# Designing a nanobody against a helix-turn-helix protein

The target is a helix-turn-helix domain-containing protein from Arcobacteraceae.

Target sequence: MNVNFECLEKIPEIYNLLLLLQNEVKNKIEKRWLTTEELSVYIGYSKESIKNFIKDDELILNYHYYKKDRKNIFDKNAIDKWIMQDSNKNNTNNNDFIVNKLLNIAA

Starting nanobody: QVQLVESGGALVQPGGSLRLSCAASGFTSDIYVMRWYRQAPGKEREWVAGIRSTDNSPSYEDSVEGRFTISRDDARNTVYLQMNSLKPEDTAVYYCTKREFLPYSGGSEEYWGQGTQVTVSS

Structure prediction before any mutation:
Amino acid sequence: MNVNFECLEKIPEIYNLLLLLQNEVKNKIEKRWLTTEELSVYIGYSKESIKNFIKDDELILNYHYYKKDRKNIFDKNAIDKWIMQDSNKNNTNNNDFIVNKLLNIAA
Amino acid sequence: QVQLVESGGALVQPGGSLRLSCAASGFTSDIYVMRWYRQAPGKEREWVAGIRSTDNSPSYEDSVEGRFTISRDDARNTVYLQMNSLKPEDTAVYYCTKREFLPYSGGSEEYWGQGTQVTVSS
Repeated sequence: MNVNFECLEKIPEIYNLLLLLQNEVKNKIEKRWLTTEELSVYIGYSKESIKNFIKDDELILNYHYYKKDRKNIFDKNAIDKWIMQDSNKNNTNNNDFIVNKLLNIAA
Repeated sequence: QVQLVESGGALVQPGGSLRLSCAASGFTSDIYVMRWYRQAPGKEREWVAGIRSTDNSPSYEDSVEGRFTISRDDARNTVYLQMNSLKPEDTAVYYCTKREFLPYSGGSEEYWGQGTQVTVSS
């Protein structure tokens, strides 16, 4: 009887590759701390734009990012909220007078 | 809702000193940036100085560095601008601003005072 068991021998390899892939996906999804380059890829802004966000106090030290060994390390959760704030502002058409005035001045 | 009230603007002779105050009232966040801007007649508003609550590191525009000092007093919710060696070019309306960061929403709110007049003239 010629039953081909070659596929059965590959099951442990496939299982290990699936575990590796699962861990890599989990690490990318759950990665909290981003370098400037990783942040640039993550949110789609250039490194220069990110430097300007820091310079202009859009991203603030010890809240959105931290300095470690002369590197900026960004908090992904704070960045996610920072990205979403513009969407929330766009959905609030009945802003109070002060908020509308400040947004119009800053634009 | 936060209100900012500037005070301390006055007429002063060249070489004199003046201290501006910016008092915040209402709800305030522990995470904020305060800045001073100024606007001379017929000119665009320009940044003068800033300070962050998160690291207390002051920053200054080049033409005022060494003459002006920004500081904060958390107990009074007040930021000061000490202006020394004043020049006629410093004549402007000085505005303070505060951007407060809101940790639950992730957003920020920016508030402006109404301004205080500083005049440097003999």

The target's site spans acidic Asp56, Asp57 and Glu58, a loop stretch from Ile60 to His64, and helical Lys81, Trp82 and Gln85. Numbering is sequential along each chain. All structures and binding effects here are computed, not measured. Each variant edits the best nanobody so far, called the template.

## R35G and S108R

Problem: Binder Arg35, in CDR1, forms a salt bridge with target Asp57, while binder Ser108 grazes target Gln85. What do R35G and S108R do together?

Solution: Predicted affinity decreases, so the template stands. No reliable pose emerges. Losing the bridge may matter, but the edits cannot be separated.

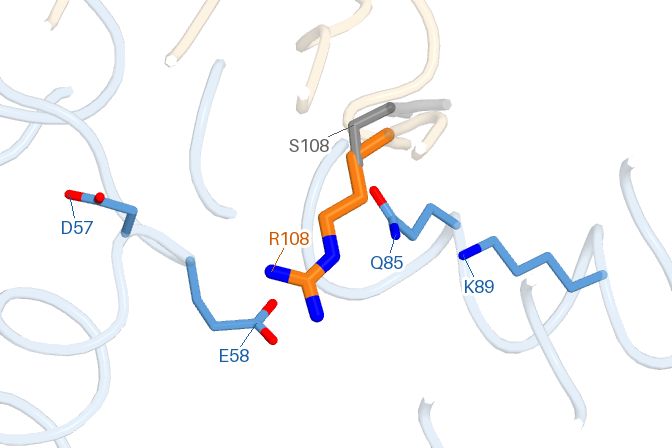
S108R on the earlier pose, with the old side chain gray, the new orange, and target Asp57, Glu58, Gln85 and Lys89 blue. Only one of the repeated predictions is pictured each time, with dashes for its possible hydrogen bonds; a bond that most other predictions lack is treated as absent in the text.

## F101Y

Problem: Binder Phe101, in CDR3, rests against target Ile60, Tyr63 and His64. What does adding a hydroxyl through F101Y do?

Solution: The modelled interaction gets stronger, and F101Y is kept. Tyrosine hydrogen-bonds to the backbone of target Asp57 while still touching Ile60 and His64, probably anchoring the ring.

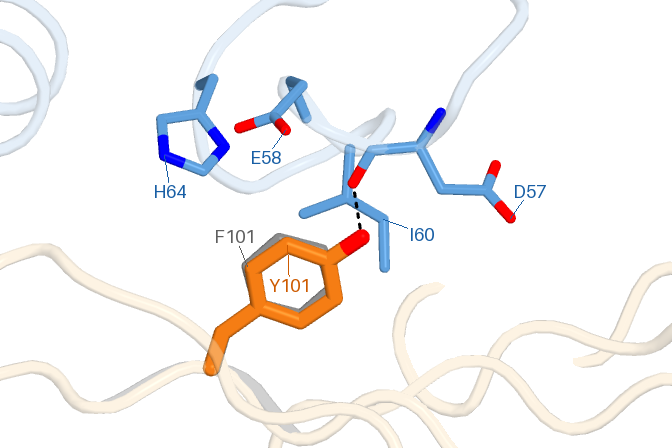
F101Y on the new pose, beside target Asp57, Ile60 and His64.

## P103R

Problem: Binder Pro103, in CDR3, only brushes target Tyr63, Lys81 and Asp96. How does P103R fare?

Solution: It is predicted to be neutral and is not kept. Arginine makes the same faint contacts, apparently adding little.

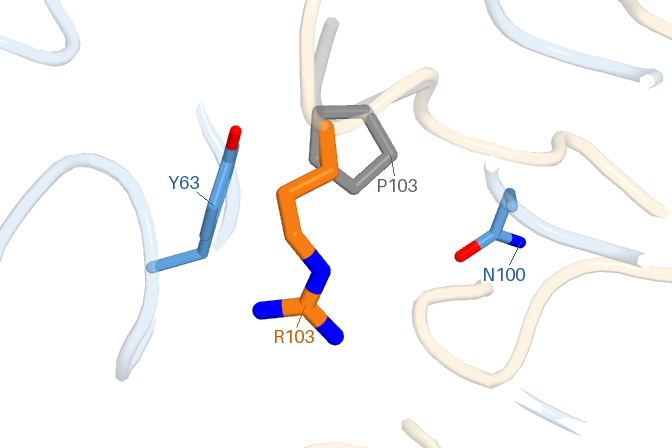
P103R near target Tyr63 and Asn100.

## Y104E

Problem: Binder Tyr104 lies against target Asn95 and Asp96, with a backbone hydrogen bond to the latter. What follows from Y104E?

Solution: Predicted affinity is about unchanged, and the template stays. The pose shifts and glutamate skims target Lys81. The contacts do not explain why losing the ring costs so little.

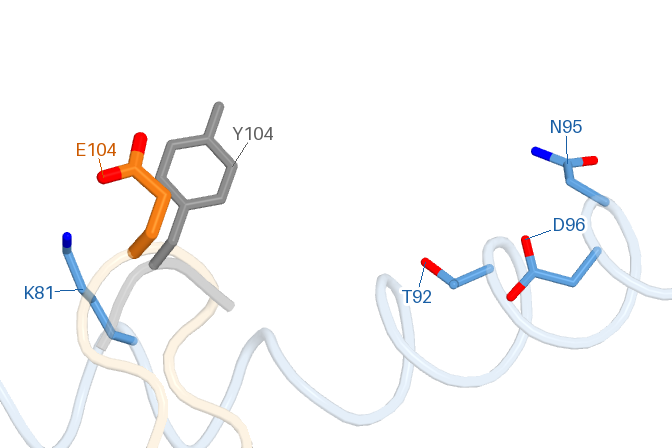
Y104E with target Lys81, Asn95 and Asp96.

## E110T

Problem: Binder Glu110, in CDR3, has no lasting target contact. What should we expect from E110T?

Solution: Predicted affinity increases, and E110T joins the template. Threonine also lacks steady contact, but binder Arg99 gains a hydrogen bond to target Asp56's backbone and packing against Glu58. Removing a negative charge may indirectly suit this acidic site.

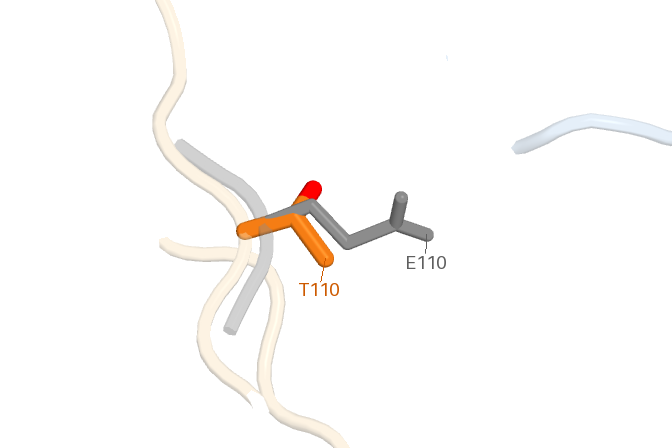
E110T, with no target residue close enough to draw.

## R52Y

Problem: Binder Arg52, in CDR2, leans on target Ile60 and Leu61. What happens with R52Y?

Solution: The modelled interaction gets weaker, and the edit is set aside. Tyrosine hydrogen-bonds to target Asp57 and touches Ile60 but leaves Leu61. Here the new bond may not repay the lost charge and packing.

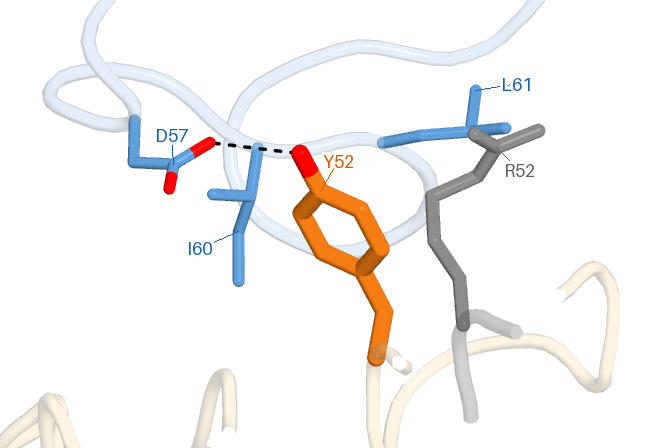
R52Y beside target Asp57, Ile60 and Leu61.

## R35K, R52Y and L102Y

Problem: Binder Arg35 pairs with target Asp57, Arg52 touches target Ile60 and Leu61, and Leu102 meets target Asp96. What if R35K, R52Y and L102Y come together?

Solution: The combination is predicted to be beneficial, and all three carry forward. Lys35 keeps the salt bridge, Tyr52 hydrogen-bonds to target Asp57, and Tyr102 rests on target Asp96. Since R52Y alone fares worse, one or both companions probably offset or alter its effect.

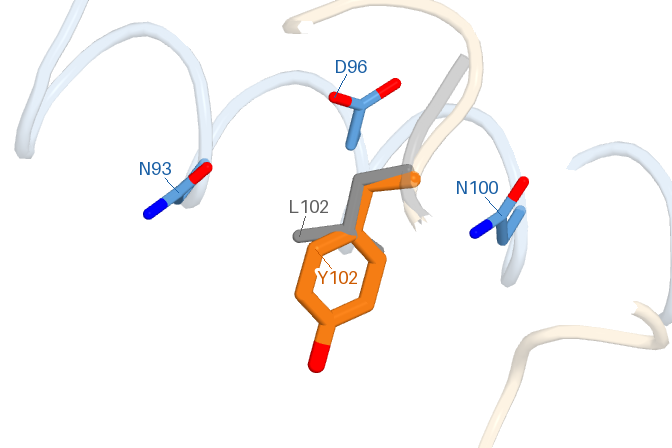
L102Y near target Asn93, Asp96 and Asn100.

## Y52R and Y102P

Problem: Binder Tyr52 contacts target Asp57 and Ile60, and Tyr102 contacts target Asp96. How do Y52R and Y102P fare?

Solution: Predicted affinity decreases sharply, and neither is kept. Arginine bridges to target Asp57 and proline makes a backbone hydrogen bond to target Tyr63, but the pose shifts and binder Ser105 loses contacts. Proline may be reshaping CDR3, though its effect is not isolated.

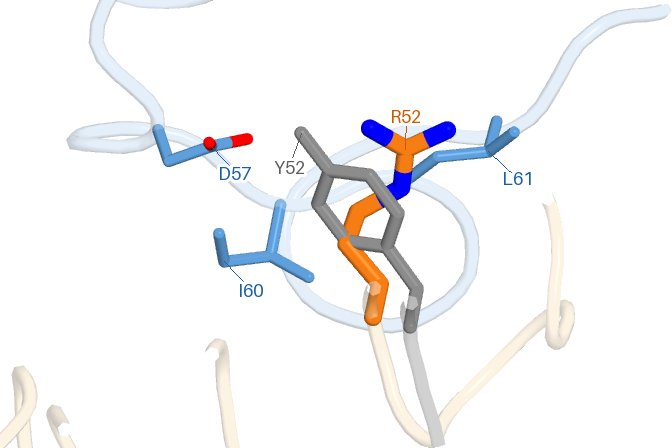
Y52R beside target Asp57, Ile60 and Leu61.

## Y104H and G107Y

Problem: Binder Tyr104 touches target Asn95 and has backbone hydrogen bonds to Lys81 and Asp96, while binder Gly107 skims target Gln85 and Asn93. What do Y104H and G107Y bring?

Solution: The pair is predicted to be deleterious and is dropped. Tyr107 reaches target Thr92, but His104 makes only faint contacts and binder Arg99 loses its bond to target Asp56. The losses plausibly outweigh the gains.

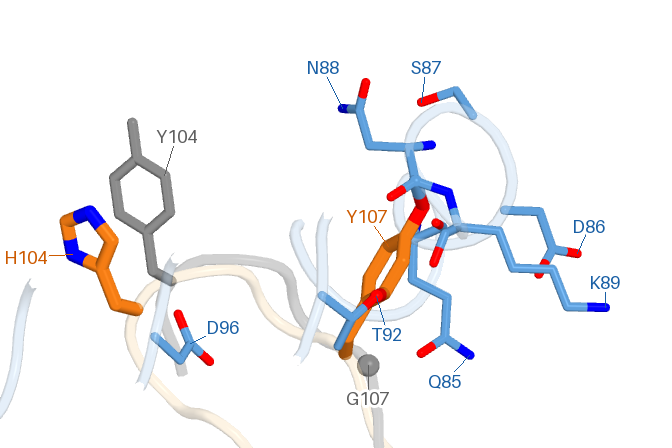
Y104H and G107Y with target Gln85, Thr92 and Asp96.

## Y102R

Problem: Binder Tyr102 sits against target Asp96. What does a positive charge, through Y102R, do here?

Solution: The modelled interaction gets much weaker, so tyrosine stays. Arginine hydrogen-bonds to target Asn93 instead of pairing with Asp96. This pose seems to prefer the packing that leucine or tyrosine supplies.

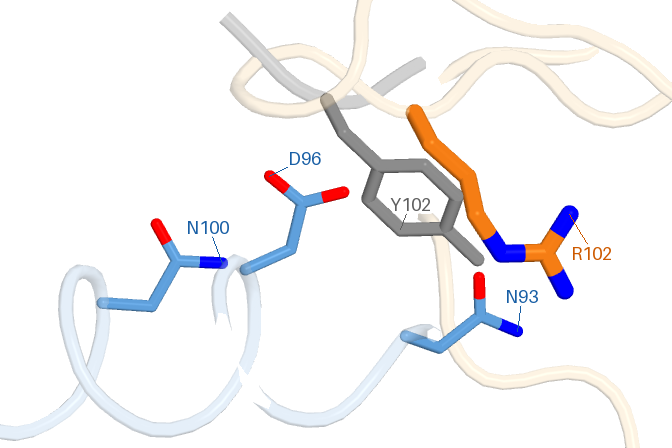
Y102R near target Asn93, Asp96 and Asn100.

## Y101T and G106R

Problem: Binder Tyr101 bonds to target Asp57's backbone and touches Ile60, Tyr63 and His64. Binder Gly106 grazes target Lys81, Trp82, Gln85 and Asp96. What about Y101T with G106R?

Solution: Predicted affinity decreases greatly, and the template holds. There is no dependable pose to inspect. Losing the ring, crowding the helix, or both could be responsible.

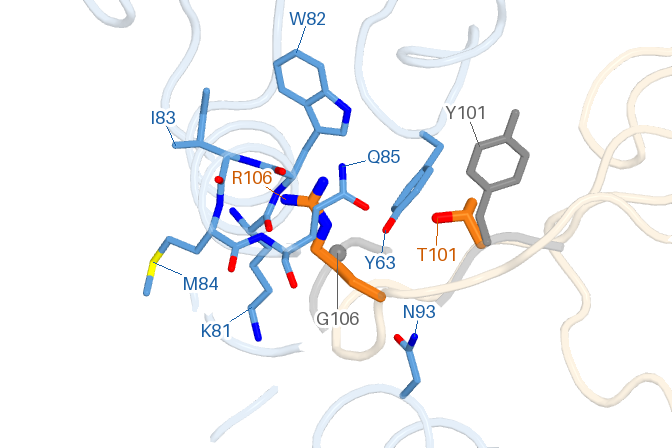
G106R and Y101T on the earlier pose, near target Tyr63, Lys81 and Trp82.

## Y101W

Problem: Binder Tyr101 combines ring packing with a hydrogen bond to target Asp57's backbone. How does the larger ring of Y101W compare?

Solution: It is predicted to be strongly deleterious and is discarded. Tryptophan still touches target Ile60, Tyr63 and His64 but, like phenylalanine, lacks the bond. This suggests that the hydroxyl matters more than ring size.

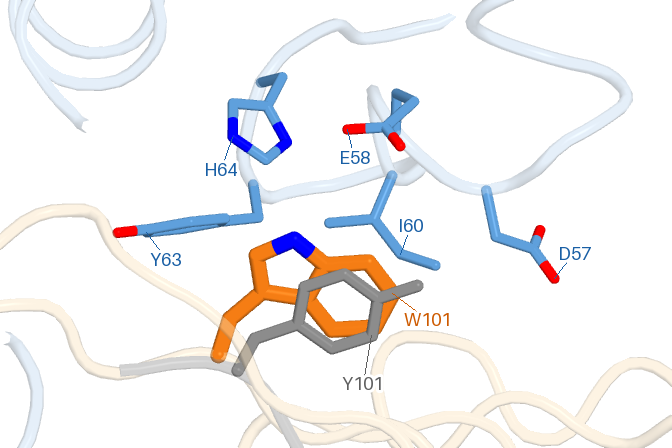
Y101W among target Asp57, Ile60, Tyr63 and His64.

## R99N

Problem: Binder Arg99, in CDR3, forms a salt bridge with target Glu58 and a hydrogen bond to Asp56's backbone. What does R99N do?

Solution: The modelled interaction gets far weaker, and arginine remains. No trustworthy pose appears. Short, uncharged asparagine presumably cannot engage the acidic patch in the same way.

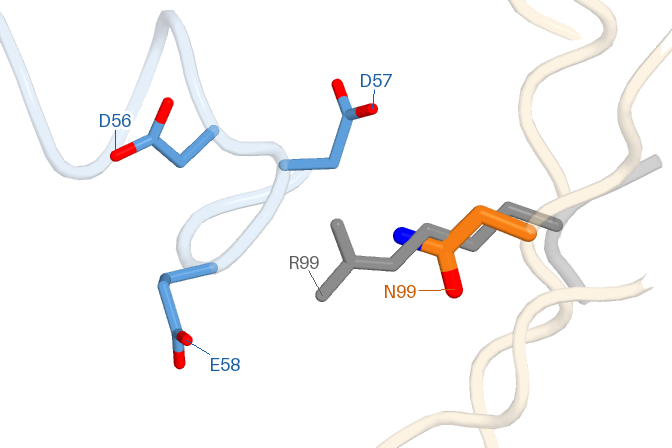
R99N with target Asp56, Asp57 and Glu58.

## I31L, R99Y and P103G

Problem: Binder Ile31, in CDR1, touches target Tyr63, Arg99 holds target Asp56 and Glu58, and Pro103 makes only glancing contacts. What comes of I31L, R99Y and P103G?

Solution: Predicted affinity decreases steeply, and none is kept. The pose is uncertain. Losing Arg99 could suffice, judging by R99N, although the other edits may contribute.

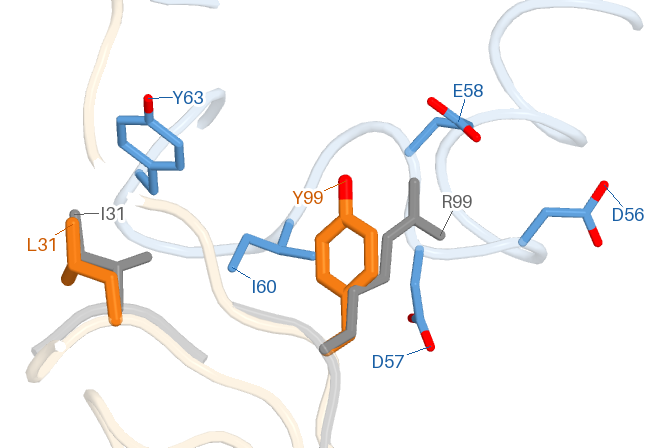
R99Y and I31L on the earlier pose, with target Asp56, Glu58 and Tyr63.

## G106N

Problem: Binder Gly106 lightly brushes target Lys81, Trp82, Gln85 and Asp96. What happens when G106N adds a side chain?

Solution: The edit is predicted to be highly deleterious, so glycine stays. Asparagine meets target Lys81, while binder Tyr101 loses target Tyr63. The loop may need glycine's small size or flexibility.

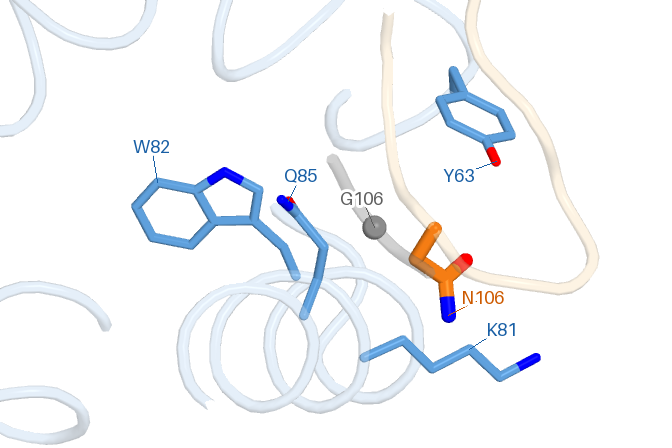
G106N beside target Tyr63, Lys81, Trp82 and Gln85.

## Y101N, Y102G and S105D

Problem: Binder Tyr101 nestles against the target loop, Tyr102 meets target Asp96, and Ser105 touches target Thr92 and hydrogen-bonds to Asn93 and Asp96. How do Y101N, Y102G and S105D fare?

Solution: The modelled interaction gets much weaker, leaving the template unchanged. No convincing pose forms. Removing two rings and placing an acid near target Asp96 could each contribute.

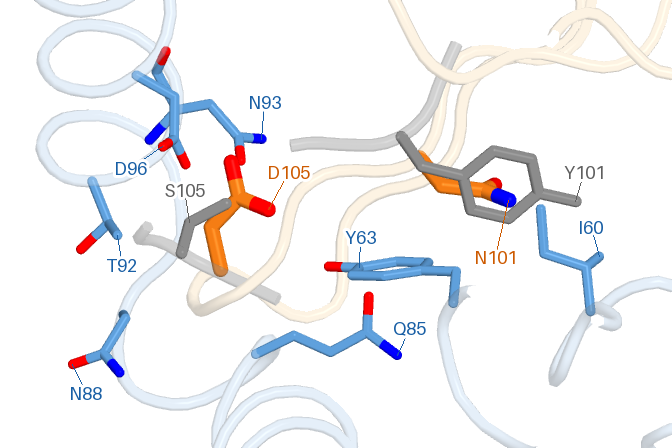
Y101N and S105D on the earlier pose, near target Ile60, Tyr63, Asn93 and Asp96.

## P103R and Y104E

Problem: Binder Pro103 grazes target Tyr63, Lys81 and Asp96, while Tyr104 has backbone hydrogen bonds to the last two. P103R and Y104E are each predicted to be neutral on an earlier template. What about both now?

Solution: Predicted affinity increases, and both are adopted. In a shifted pose, Arg103 lies against target Tyr63 and makes a backbone hydrogen bond to target Lys81, which Glu104 only skims. Binder Tyr102 trades target Asp96 for a backbone bond to Tyr63. The edits may cooperate, or may depend on the intervening changes.

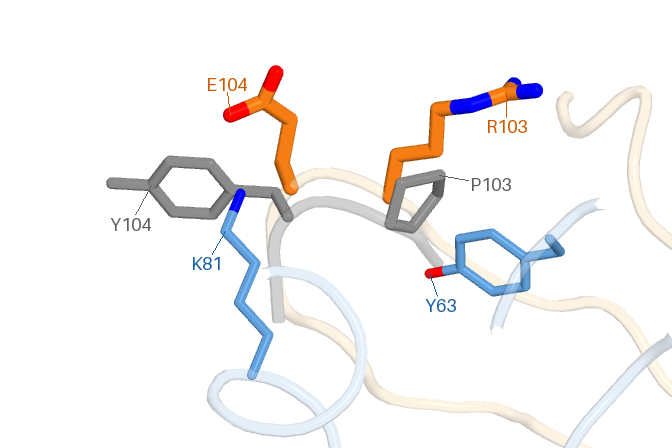
Y104E and P103R on the new pose, with target Tyr63 and Lys81.

## K35D, R103W and G106Y

Problem: Binder Lys35 pairs with target Asp57, Arg103 contacts target Tyr63 and Lys81, and Gly106 skirts the target helix. What do K35D, R103W and G106Y do?

Solution: They are predicted to be severely deleterious and are dropped. No reliable pose results. Repulsion from target Asp57 and crowding in CDR3 are both plausible causes.

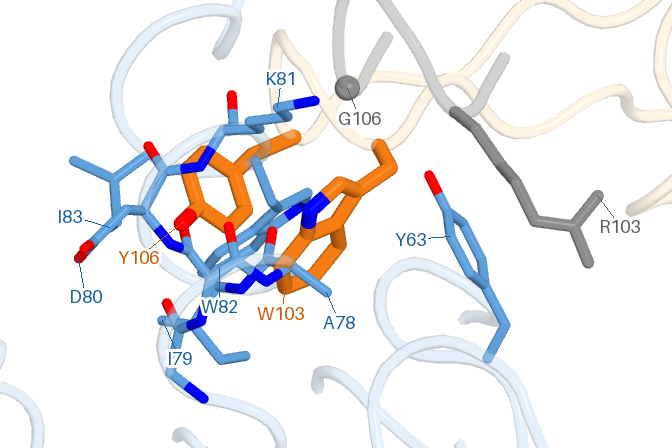
R103W and G106Y on the earlier pose, near target Tyr63, Lys81 and Trp82.

## K35I and D55L

Problem: Binder Lys35 bridges to target Asp57, and binder Asp55, in CDR2, brushes target Leu61 and Asn62. What follows from K35I and D55L?

Solution: Predicted affinity holds about level, and the template stays. The pose is different, with isoleucine on target Met84 and leucine on target Val41. This therefore does not show that the bridge is dispensable in the template's pose.

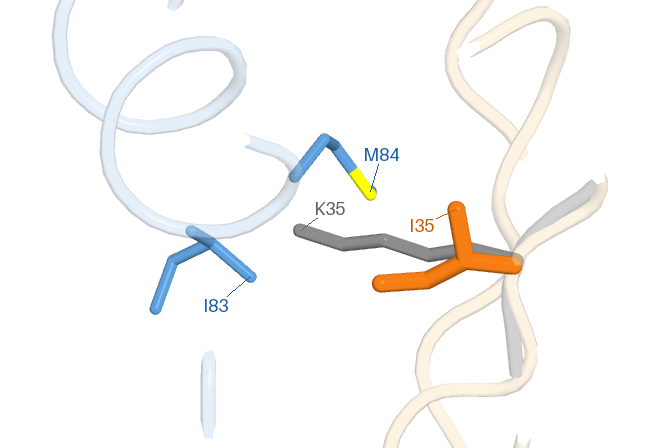
K35I on the new pose, beside target Ile83 and Met84.

## The resulting design

The best design carries R35K, R52Y, F101Y, L102Y, P103R, Y104E and E110T. Its modelled interaction is far stronger than the starting nanobody's, with moderate confidence in the interface.

Final sequence: QVQLVESGGALVQPGGSLRLSCAASGFTSDIYVMKWYRQAPGKEREWVAGIYSTDNSPSYEDSVEGRFTISRDDARNTVYLQMNSLKPEDTAVYYCTKREYYRESGGSETYWGQGTQVTVSS

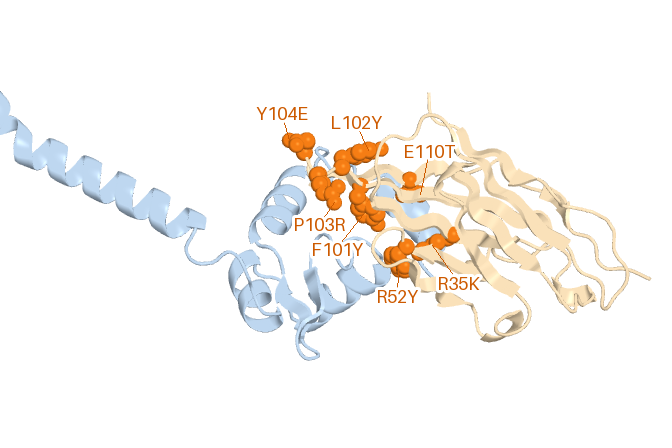
The final complex, with the target pale blue, the binder pale orange and the changed side chains as orange spheres.

## What this target wants

The predictions favor positive side chains facing the acidic patch, with binder Arg99 at target Glu58 and binder Lys35 at target Asp57. They also favor threonine over glutamate at binder position 110. At 101 they prefer tyrosine, whose ring meets target Ile60 and Tyr63 while its hydroxyl can reach the Asp57 backbone.

Binder Ile31 adds hydrophobic packing, and Thr54 adds hydrogen bonds along the target loop. Binder Tyr52, Arg103 and Glu104 are favored only in combinations, and tyrosine is preferred to arginine at 102.

The predictions argue against replacing binder Arg99 or Tyr101, or adding bulk at Gly106. Less certainly, because those edits never occur alone, they disfavor glycine or aspartate at 35 and proline or glycine at 102.